User: The target is topology modulation protein from Mammaliicoccus, possibly just one domain of it. Target sequence: MKQRIMVIGCPGSGKSTLSNKLHNNLGIPLYHLDEIKWQNSNKTIDSETFEEILKNIIQLDEWIIDGNYNSTLELRMKKADIVIWLNYSRAICIFRVFKRFLQSFYRKSEGGNPKRVSWSFIKFVWNFKDNHDKRLLDLKDKYSNQNEWIILKSKYDTKLFCDKLQES
The binder is a nanobody. Starting sequence: QVQLQESGGGLVQAGGSLRLSCAASGSNRLLLKVGWYRQAPGKLRELVAAIKSARNIKYADSVKGRFTISRDNAKNTVYLQMNSLKAEDTAVYYCNAHVLSFLDTEDYWGQGTQVTVSS

Predicted complex (target, then binder):
């Protein structure tokens, strides 16, 4: 049966964790946009090649694609049957992004400048969520007759969703 | 809304074979699994086979080795191949789709198709 699933949400919201659980329970191929963009740890592919790969994937009968990448958001949404949005509060999104940033510094602790996590970075993340959410809501209105939206507003909602997924 | 249409039931001699089909339409729901249940007169409805993926399939013990569930994603169809049929396989067979709708689960059922195995 055709199931084409988008997983979107703020950075650090747990998209990949949810996407892996979907893949493991449903057996549907999982594509991480970050992994497609990065051919290896050192190199990204160009935007035209990235979009061409994505266009080929979305023509398939089954896929799970996790990732935001606003420039290709509508392309995926035209083909999606299900859109899962990890829409946590702004404070939680900022905290999770900040936590991942610090964990990256801790693991690579060579001489980064931890003092450079600045008000401008926090302000950027704050404003990004507003603009991103508005665009998503506009697209939801545009495509709501084609796809089902599942909006998970908290880690509790996400945990309950995953528990229900596994119980079946 | 998910709509399920069964076909392929009928009368068959013991030891014979039938192939049931369940076509899904109208679905824009997250399908957790699709399966076949059966109900004989005076008995409770029981699971026959369920499929989540090619690698996640369950069968009732009474049908293991005789029945095979499969799916064709392009046709939105799930099949039940029934071989070595026995009189006790006589029942109404129902297609079921188990879906996750937000934070709750729902079941959609077909109308049922009669399978009758004569001795």
């Amino acid at each position: 049966m055709k199931q084409r699933i988008m997983v979107i949400g703020c950075p650090g919201s747990g998209k990949s964790t949810l996407s892996n659980k979907l893949h493991n329970n449903l057996g549907i191929p999982l594509y991480h946009l970050d992994e497609i963009k990065w051919q290896n740890s050192n190199k990204t592919i160009d935007s035209e090649t990235f979009e061409e790969i994505l266009k080929n994937i979305i023509q398939l009968d089954e896929w799970i694609i996790d990732g935001n990448y606003n420039s290709t958001l509508e392309l995926r949404m035209k083909k999606a049957d299900i859109v899962i949005w990890l829409n946590y509060s702004r404070a939680i999104c900022i905290f999770r992004v900040f936590k991942r940033f610090l964990q990256s510094f801790y693991r690579k602790s060579e001489g980064g400048n931890p003092k450079r996590v600045s008000w401008s970075f926090i302000k950027f993340v704050w404003n990004f969520k507003d603009n991103h959410d508005k665009r998503l809501l506009d697209l939801k209105d545009k495509y709501s007759n084609q796809n089902e939206w599942i909006i998970l507003k908290s880690k509790y909602d996400t945990k309950l969703f995953c528990d229900k997924l596994q119980e079946s | 809304q998910v709509q399920l249409q069964e076909s392929g039931g009928g009368l068959v001699q013991a030891g014979g074979s039938l192939r049931l089909s369940c076509a899904a339409s109208g679905s824009n729901r997250l399908l957790l699994k699709v399966g076949w249940y059966r109900q004989a007169p005076g008995k409770l409805r029981e699971l026959v086979a369920a499929i989540k993926s090619a690698r996640n399939i369950k069968y009732a013990d009474s049908v293991k080795g005789r029945f095979t569930i499969s799916r064709d994603n392009a046709k939105n169809t799930v099949y039940l191949q029934m071989n070595s049929l026995k009189a006790e396989d006589t029942a109404v067979y129902y297609c079921n789709a188990h879906v996750l709708s937000f934070l709750d689960t729902e079941d959609y059922w077909g109308q049922g198709t009669q399978v009758t195995v004569s001795s």
Every structure and every outcome discussed here is computed; none has been measured.

User: Take Ser53→Ile first. Where does Ser53 sit, and what happens?

Model: Counting straight along the chain, Ser53 is in the binder's CDR2, where it packs against the target's Gly27. The variant scores far below the starting design, which stays the running best. The model no longer settles on a dependable pose, so there are no new contacts to read. Ile is much larger and greasier than Ser, and a side chain with both traits may suit this spot poorly.

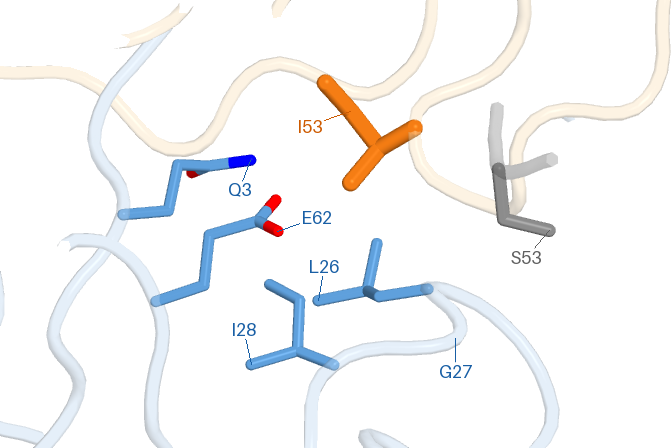
Close-up of Ser53→Ile, with the old side chain in gray, the new one in orange and target residues Gln3, Leu26, Gly27, Ile28 and Glu62 in blue. The close-ups each come from a single predicted structure, whose polar contacts are dashed; the text counts only contacts that most of the models share.

User: Next is Leu100→Val, in CDR3. That looks like a small trim.

Model: It takes little off a busy residue: Leu100 packs on the target's Phe161, Lys164 and Leu165. By the model, the variant is far less likely to bind than the running best, and it is not kept. Its placement on the target becomes uncertain, so Val100's contacts can't be judged. Val is shorter than Leu, and probably fills this site less well.

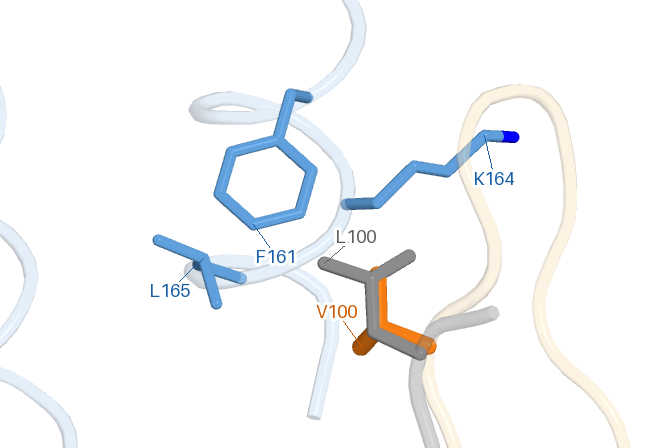
Close-up of Leu100→Val beside target residues Phe161, Lys164 and Leu165.

User: What about His98→Gly, also in CDR3?

Model: His98 makes only a light contact, with the target's Ser168. Even so, the variant scores below the running best, and His98 stays. Again the prediction gives no trustworthy pose. So slight a contact doesn't account for the drop. Gly has no side chain and makes a loop more flexible, which may matter more than the lost touch.

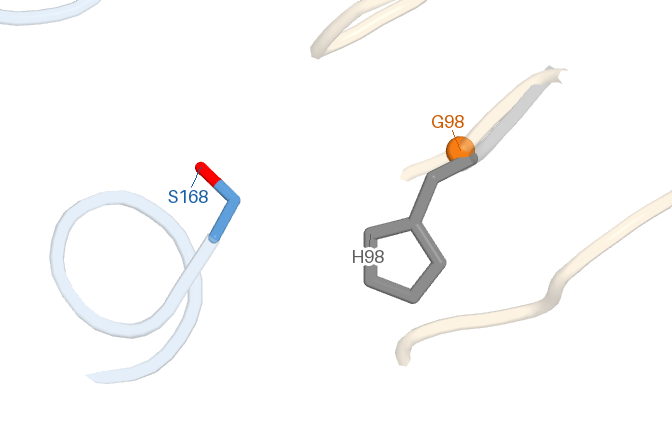
Close-up of His98→Gly near target residue Ser168.

User: Now two CDR1 edits together: Arg29→Leu + Val34→Glu. What do the old residues do?

Model: Arg29 lies near the target's Gln3, Ile82 and Glu148 without a firm contact to any of them, while Val34 packs on Met1. The variant scores far below the running best and is dropped, with no reliable pose to inspect. Leu29 removes a positive charge near the negative Glu148, and Glu34 puts a charge where a greasy side chain met Met1. Either could hurt, and this pair can't say which does.

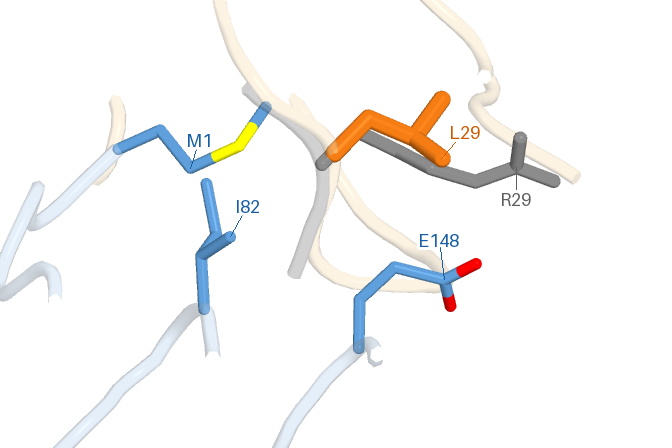
Close-up of Arg29→Leu, one of the two edits, near target residues Met1, Ile82 and Glu148.

User: Then Asn28→Ala, one position earlier in CDR1?

Model: Asn28 loosely touches the target's Asp81, Gln146 and Glu148. The variant scores level with the running best, so there is no case for carrying it forward. Ala28 keeps the same loose touches, and elsewhere the binder's Ser53 side chain picks up a hydrogen bond to the backbone of Leu26. With contacts this weak, the polar group of Asn28 probably contributes little here.

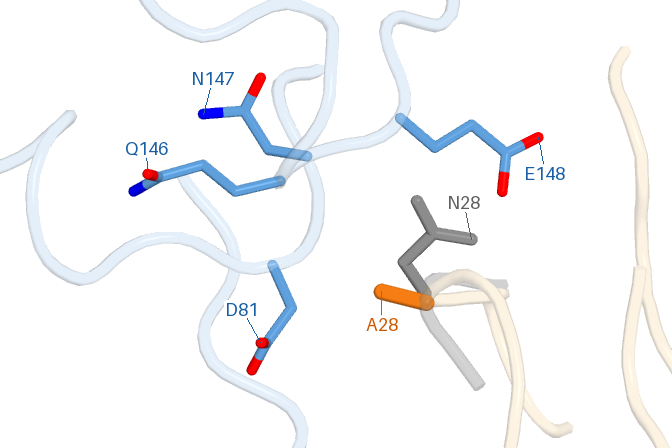
Close-up of Asn28→Ala near target residues Asp81, Gln146, Asn147 and Glu148.

User: Arg29→Lys keeps the positive charge. Does it change anything?

Model: Recall that Arg29 only hovers near Gln3, Ile82 and Glu148. With Lys there, the variant scores far above the running best and replaces it. Lys29 forms a salt bridge with the target's Glu148. Opposite charges explain the attraction, but Arg is positive too, so charge alone isn't the whole story; the smaller Lys may simply fit better.

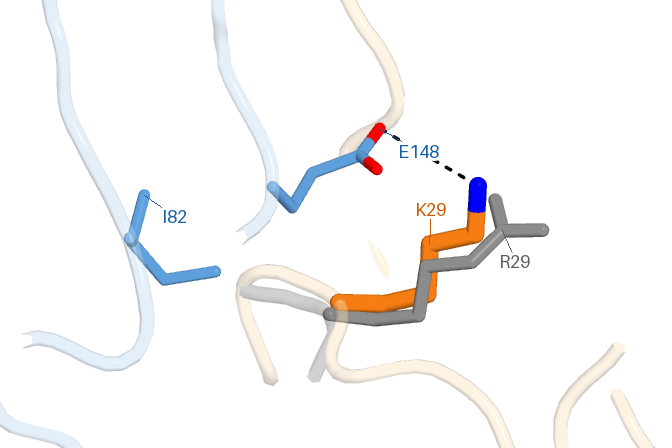
Close-up of Arg29→Lys near target residues Ile82 and Glu148.

User: With Lys29 in place, try Asn28→Pro.

Model: In this new background Asn28 is better engaged: it packs on Asp81, and its side chain hydrogen-bonds to the backbone of Gln146. Yet the Pro variant is more likely to bind than the running best, by the model, and Pro28 is carried forward. Pro28 packs on both Asp81 and Gln146, though the hydrogen bond is gone. The contacts alone don't explain the gain; Pro's stiffness may help hold the loop in shape.

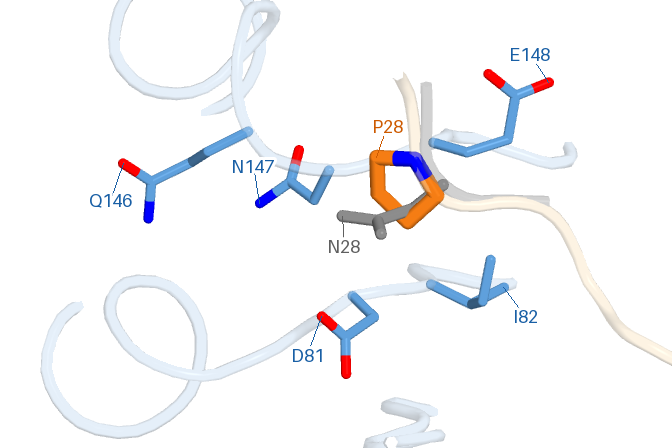
Close-up of Asn28→Pro near target residues Asp81, Ile82, Gln146, Asn147 and Glu148.

User: Another CDR1 pair: Lys29→Thr + Leu32→His.

Model: Lys29 holds the salt bridge to Glu148, and Leu32 packs on the target's Leu165 and Ser168. The variant falls far below the running best, which keeps both old residues. No pose emerges with any confidence. Thr has no charge to pair with Glu148, and His is more polar than the Leu that met Leu165. Both are plausible causes, and the pair leaves them tangled.

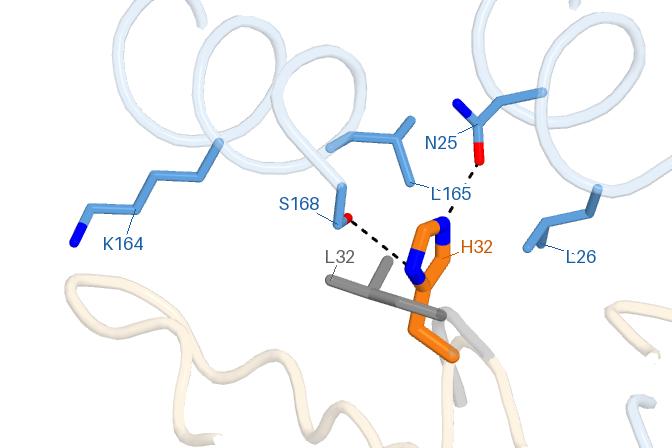
Close-up of Leu32→His, one of the two edits, near target residues Asn25, Leu26, Lys164, Leu165 and Ser168.

User: Back to CDR3 with Leu100→Met. Leu100 still packs on Phe161, Lys164 and Leu165, I take it?

Model: It does, and Met100 packs on the same three. The variant scores about the same as the running best, so Leu100 stays. Around it, Leu30 gains packing on Ile5 and Asp104 gains a salt bridge with Lys164, while Val34 loses Met1 and Lys52 loses a hydrogen bond to Ser168. Met is greasy and about as large as Leu, which probably lets it stand in.

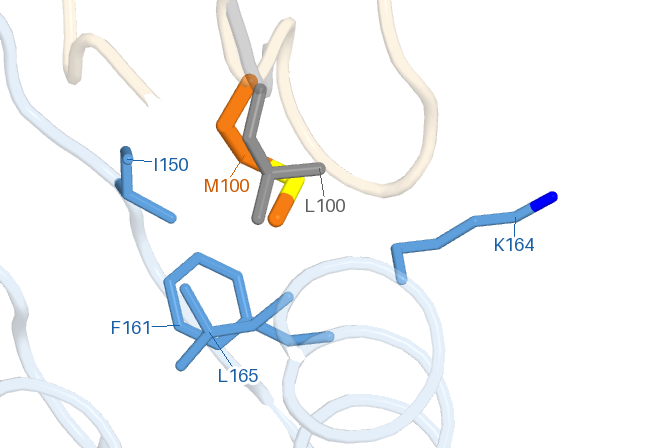
Close-up of Leu100→Met beside target residues Ile150, Phe161, Lys164 and Leu165.

User: Could an aromatic residue serve at position 29? Lys29→Tyr.

Model: That trades away the salt bridge to Glu148. The variant scores far below the running best, and Lys29 remains. Tyr29 packs on the target's Met1 instead; Leu30 no longer packs on Ile150, nor Phe102 on Leu152. The likely reason is that neutral Tyr can't replace the charge pairing with Glu148.

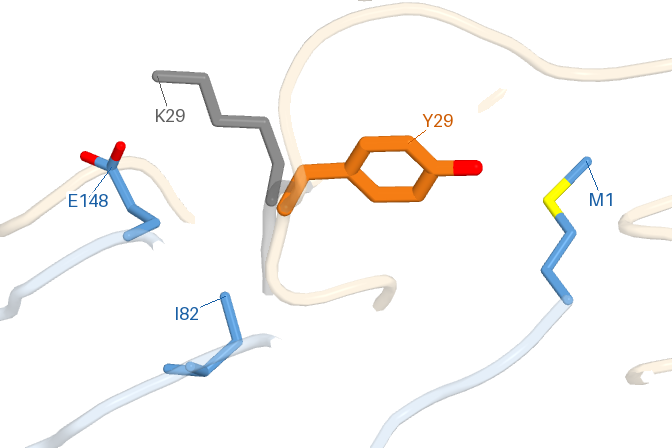
Close-up of Lys29→Tyr near target residues Met1, Ile82 and Glu148.

User: Now a pair spanning two loops: Leu31→Phe in CDR1 + Thr105→Val in CDR3.

Model: Leu31 packs on Met1 and Gln3 and makes a backbone hydrogen bond to Gln3; Thr105 just brushes Lys164. By the model, this variant is far less likely to bind than the running best, so neither edit is kept. Phe31 keeps the hydrogen bond and the Met1 packing but not the packing on Gln3, and Val105 now packs on Lys164. Elsewhere, Leu30 loses Ile150, Leu32 loses Leu165 and Leu100 loses Lys164. Phe's bulk may disturb its surroundings, but the two edits were not separated.

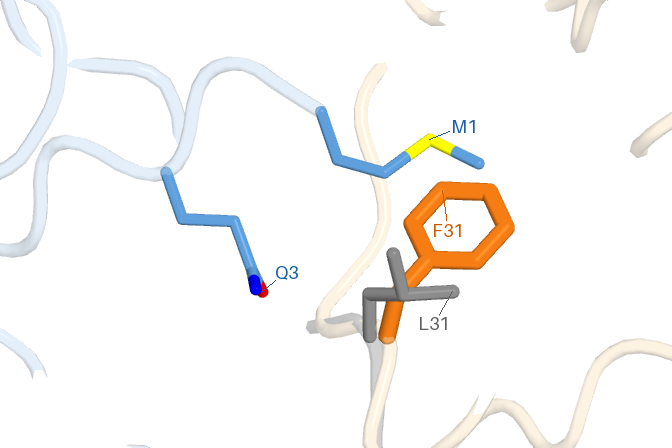
Close-up of Leu31→Phe, one of the two edits, near target residues Met1 and Gln3.

User: Position 53 again, this time Ser53→Pro.

Model: In the running best, Ser53 lightly touches Leu26 and Gly27. The variant comes out even with it, and Ser53 stays. Pro53 packs on Asn25 and Leu26. Nearby, the backbones of Ala54 and the target's Asn25 form a hydrogen bond, Lys29 adds a backbone hydrogen bond to Gln3, and Leu30 reaches Ile5, while Lys52 loses its hydrogen bond to Ser168. These gains and losses may roughly cancel. Pro is also smaller than the Ile tried earlier, which may be why it is tolerated.

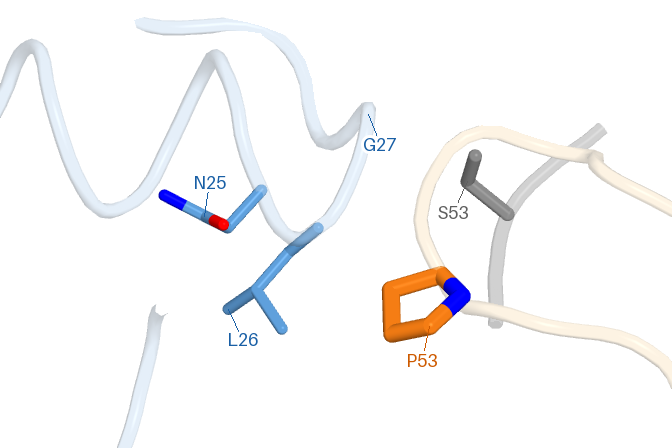
Close-up of Ser53→Pro near target residues Asn25, Leu26 and Gly27.

User: And Arg55→Ser, still in CDR2?

Model: Arg55 has no steady contact with the target. The variant scores much the same as the running best, and Arg55 is retained. Ser55 makes no steady contact either, so giving up a large charged side chain appears to cost little here.

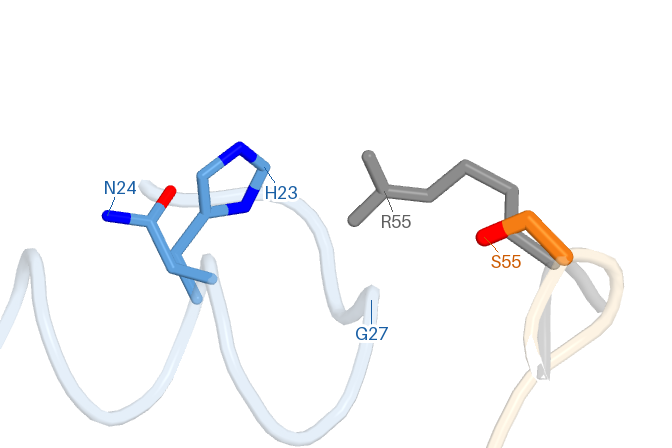
Close-up of Arg55→Ser near target residues His23, Asn24 and Gly27.

User: Lys29→Asn would leave a polar side chain facing Glu148. Is polarity enough?

Model: The old residue, again, is the one in the salt bridge. The variant scores far below the running best and is set aside. Asn29 only grazes Ile82 and Glu148. Two side chains in CDR2 do gain hydrogen bonds, Ser53 to the backbone of Leu26 and Asn56 to the backbone of Asn25, but Pro28 loses Asp81, Leu30 loses Ile150 and Leu31 loses its packing on Gln3. Asn is shorter than Lys and uncharged, so polarity alone probably can't do Lys29's job.

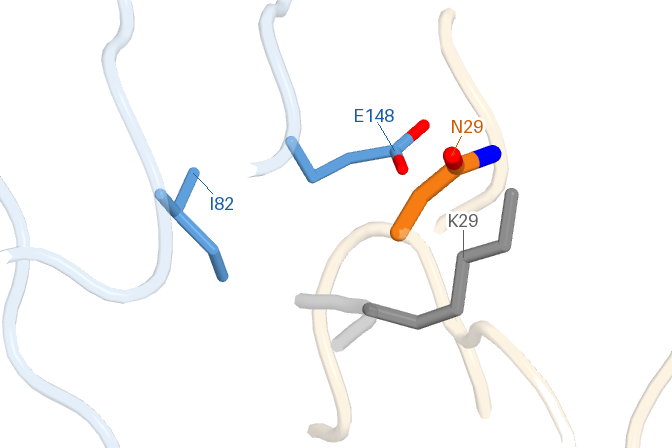
Close-up of Lys29→Asn near target residues Ile82 and Glu148.

User: Another pair across CDR1 and CDR3: Leu31→Ile + Phe102→Thr.

Model: Leu31 packs on Met1 and Gln3, with its backbone hydrogen bond to Gln3, and Phe102 packs on Leu152. The variant scores above the running best, and both edits are carried forward. Ile31 keeps the Met1 packing and the hydrogen bond but loses the packing on Gln3. Thr102 lightly touches Ile150, Ile151, Leu152 and Phe161, and Leu103 no longer packs on Phe161. The contacts, if anything, thin out, so they don't explain the gain, and nothing shows which edit brings it.

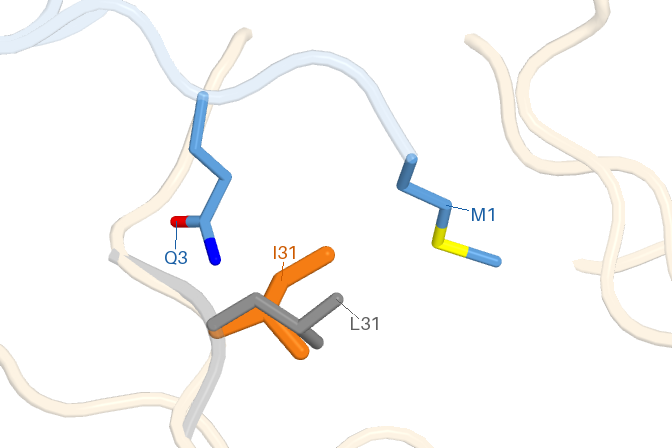
Close-up of Leu31→Ile, one of the two edits, near target residues Met1 and Gln3.

User: On that background, Ser53→Asn?

Model: Ser53 has only its light touches on Leu26 and Gly27 to lose. The variant is about as likely to bind as the running best, by the model, so Ser53 holds its place. Asn53 packs on Leu26, and its side chain hydrogen-bonds to the backbone of Asn25. Asn is larger than Ser but still polar, which may be why it is accepted; the extra hydrogen bond brings no predicted gain.

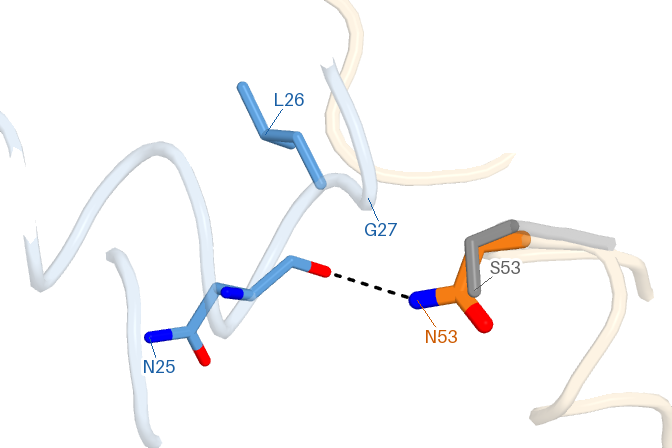
Close-up of Ser53→Asn near target residues Asn25, Leu26 and Gly27.

User: Which design is best overall, then?

Model: The one carrying Asn28→Pro, Arg29→Lys, Leu31→Ile and Phe102→Thr. It scores far above the starting design, with a confidently predicted interface. Final sequence: QVQLQESGGGLVQAGGSLRLSCAASGSPKLILKVGWYRQAPGKLRELVAAIKSARNIKYADSVKGRFTISRDNAKNTVYLQMNSLKAEDTAVYYCNAHVLSTLDTEDYWGQGTQVTVSS

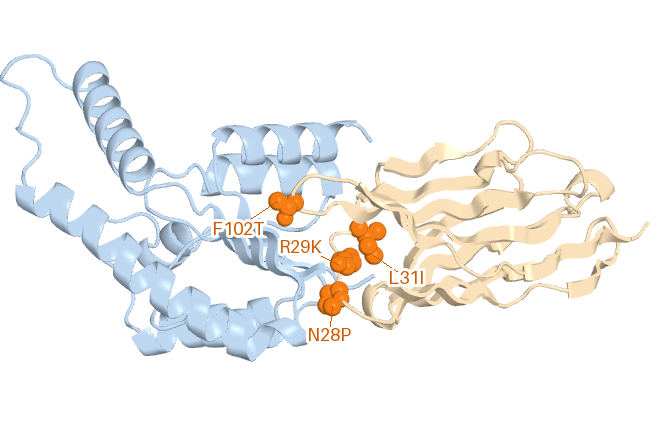
The whole final complex, with the target in pale blue, the binder in pale orange and the side chains that differ from the start as orange spheres.

User: So what does this target want from a binder?

Model: Above all, the predictions favor Lys at position 29, paired with the target's Glu148. Tyr and Asn each fall far behind it on their own, and Arg, though positive, does much less well. Leu and Thr fail there too, but only alongside second edits. Next door, position 28 favors Pro against Asp81 and Gln146; Ala merely matched Asn, and that was before Lys29 arrived.

The rest of CDR1 is mostly greasy. Leu30 packs on Ile82, Ile150 and Phe161, Leu32 on Leu165, and Val34 on Met1. At position 31, Ile does well and Phe poorly, each as half of a pair, so that preference is tentative. So are the warnings against His32 and Glu34.

In CDR3, position 100 needs a greasy side chain of about the length of Leu or Met to cover Phe161, Lys164 and Leu165; Val falls short. Leu103 adds packing on Asp157 and Leu160. Thr at 102 is acceptable in the best design, and Gly at 98 is best avoided.

CDR2 is more forgiving. Position 53 takes Ser, Pro or Asn about equally but not Ile, and position 55 seems free to vary. Lys52 hydrogen-bonds to the backbone of Leu165 and Ser168.

The framework helps as well: Arg71 forms a salt bridge with Glu62, Asn73 hydrogen-bonds to Glu62 and the backbone of Met1, and Asn76 to the backbone of Lys2. None of these, nor Lys52, was varied, so keeping them is a sensible inference from their contacts, not a tested result.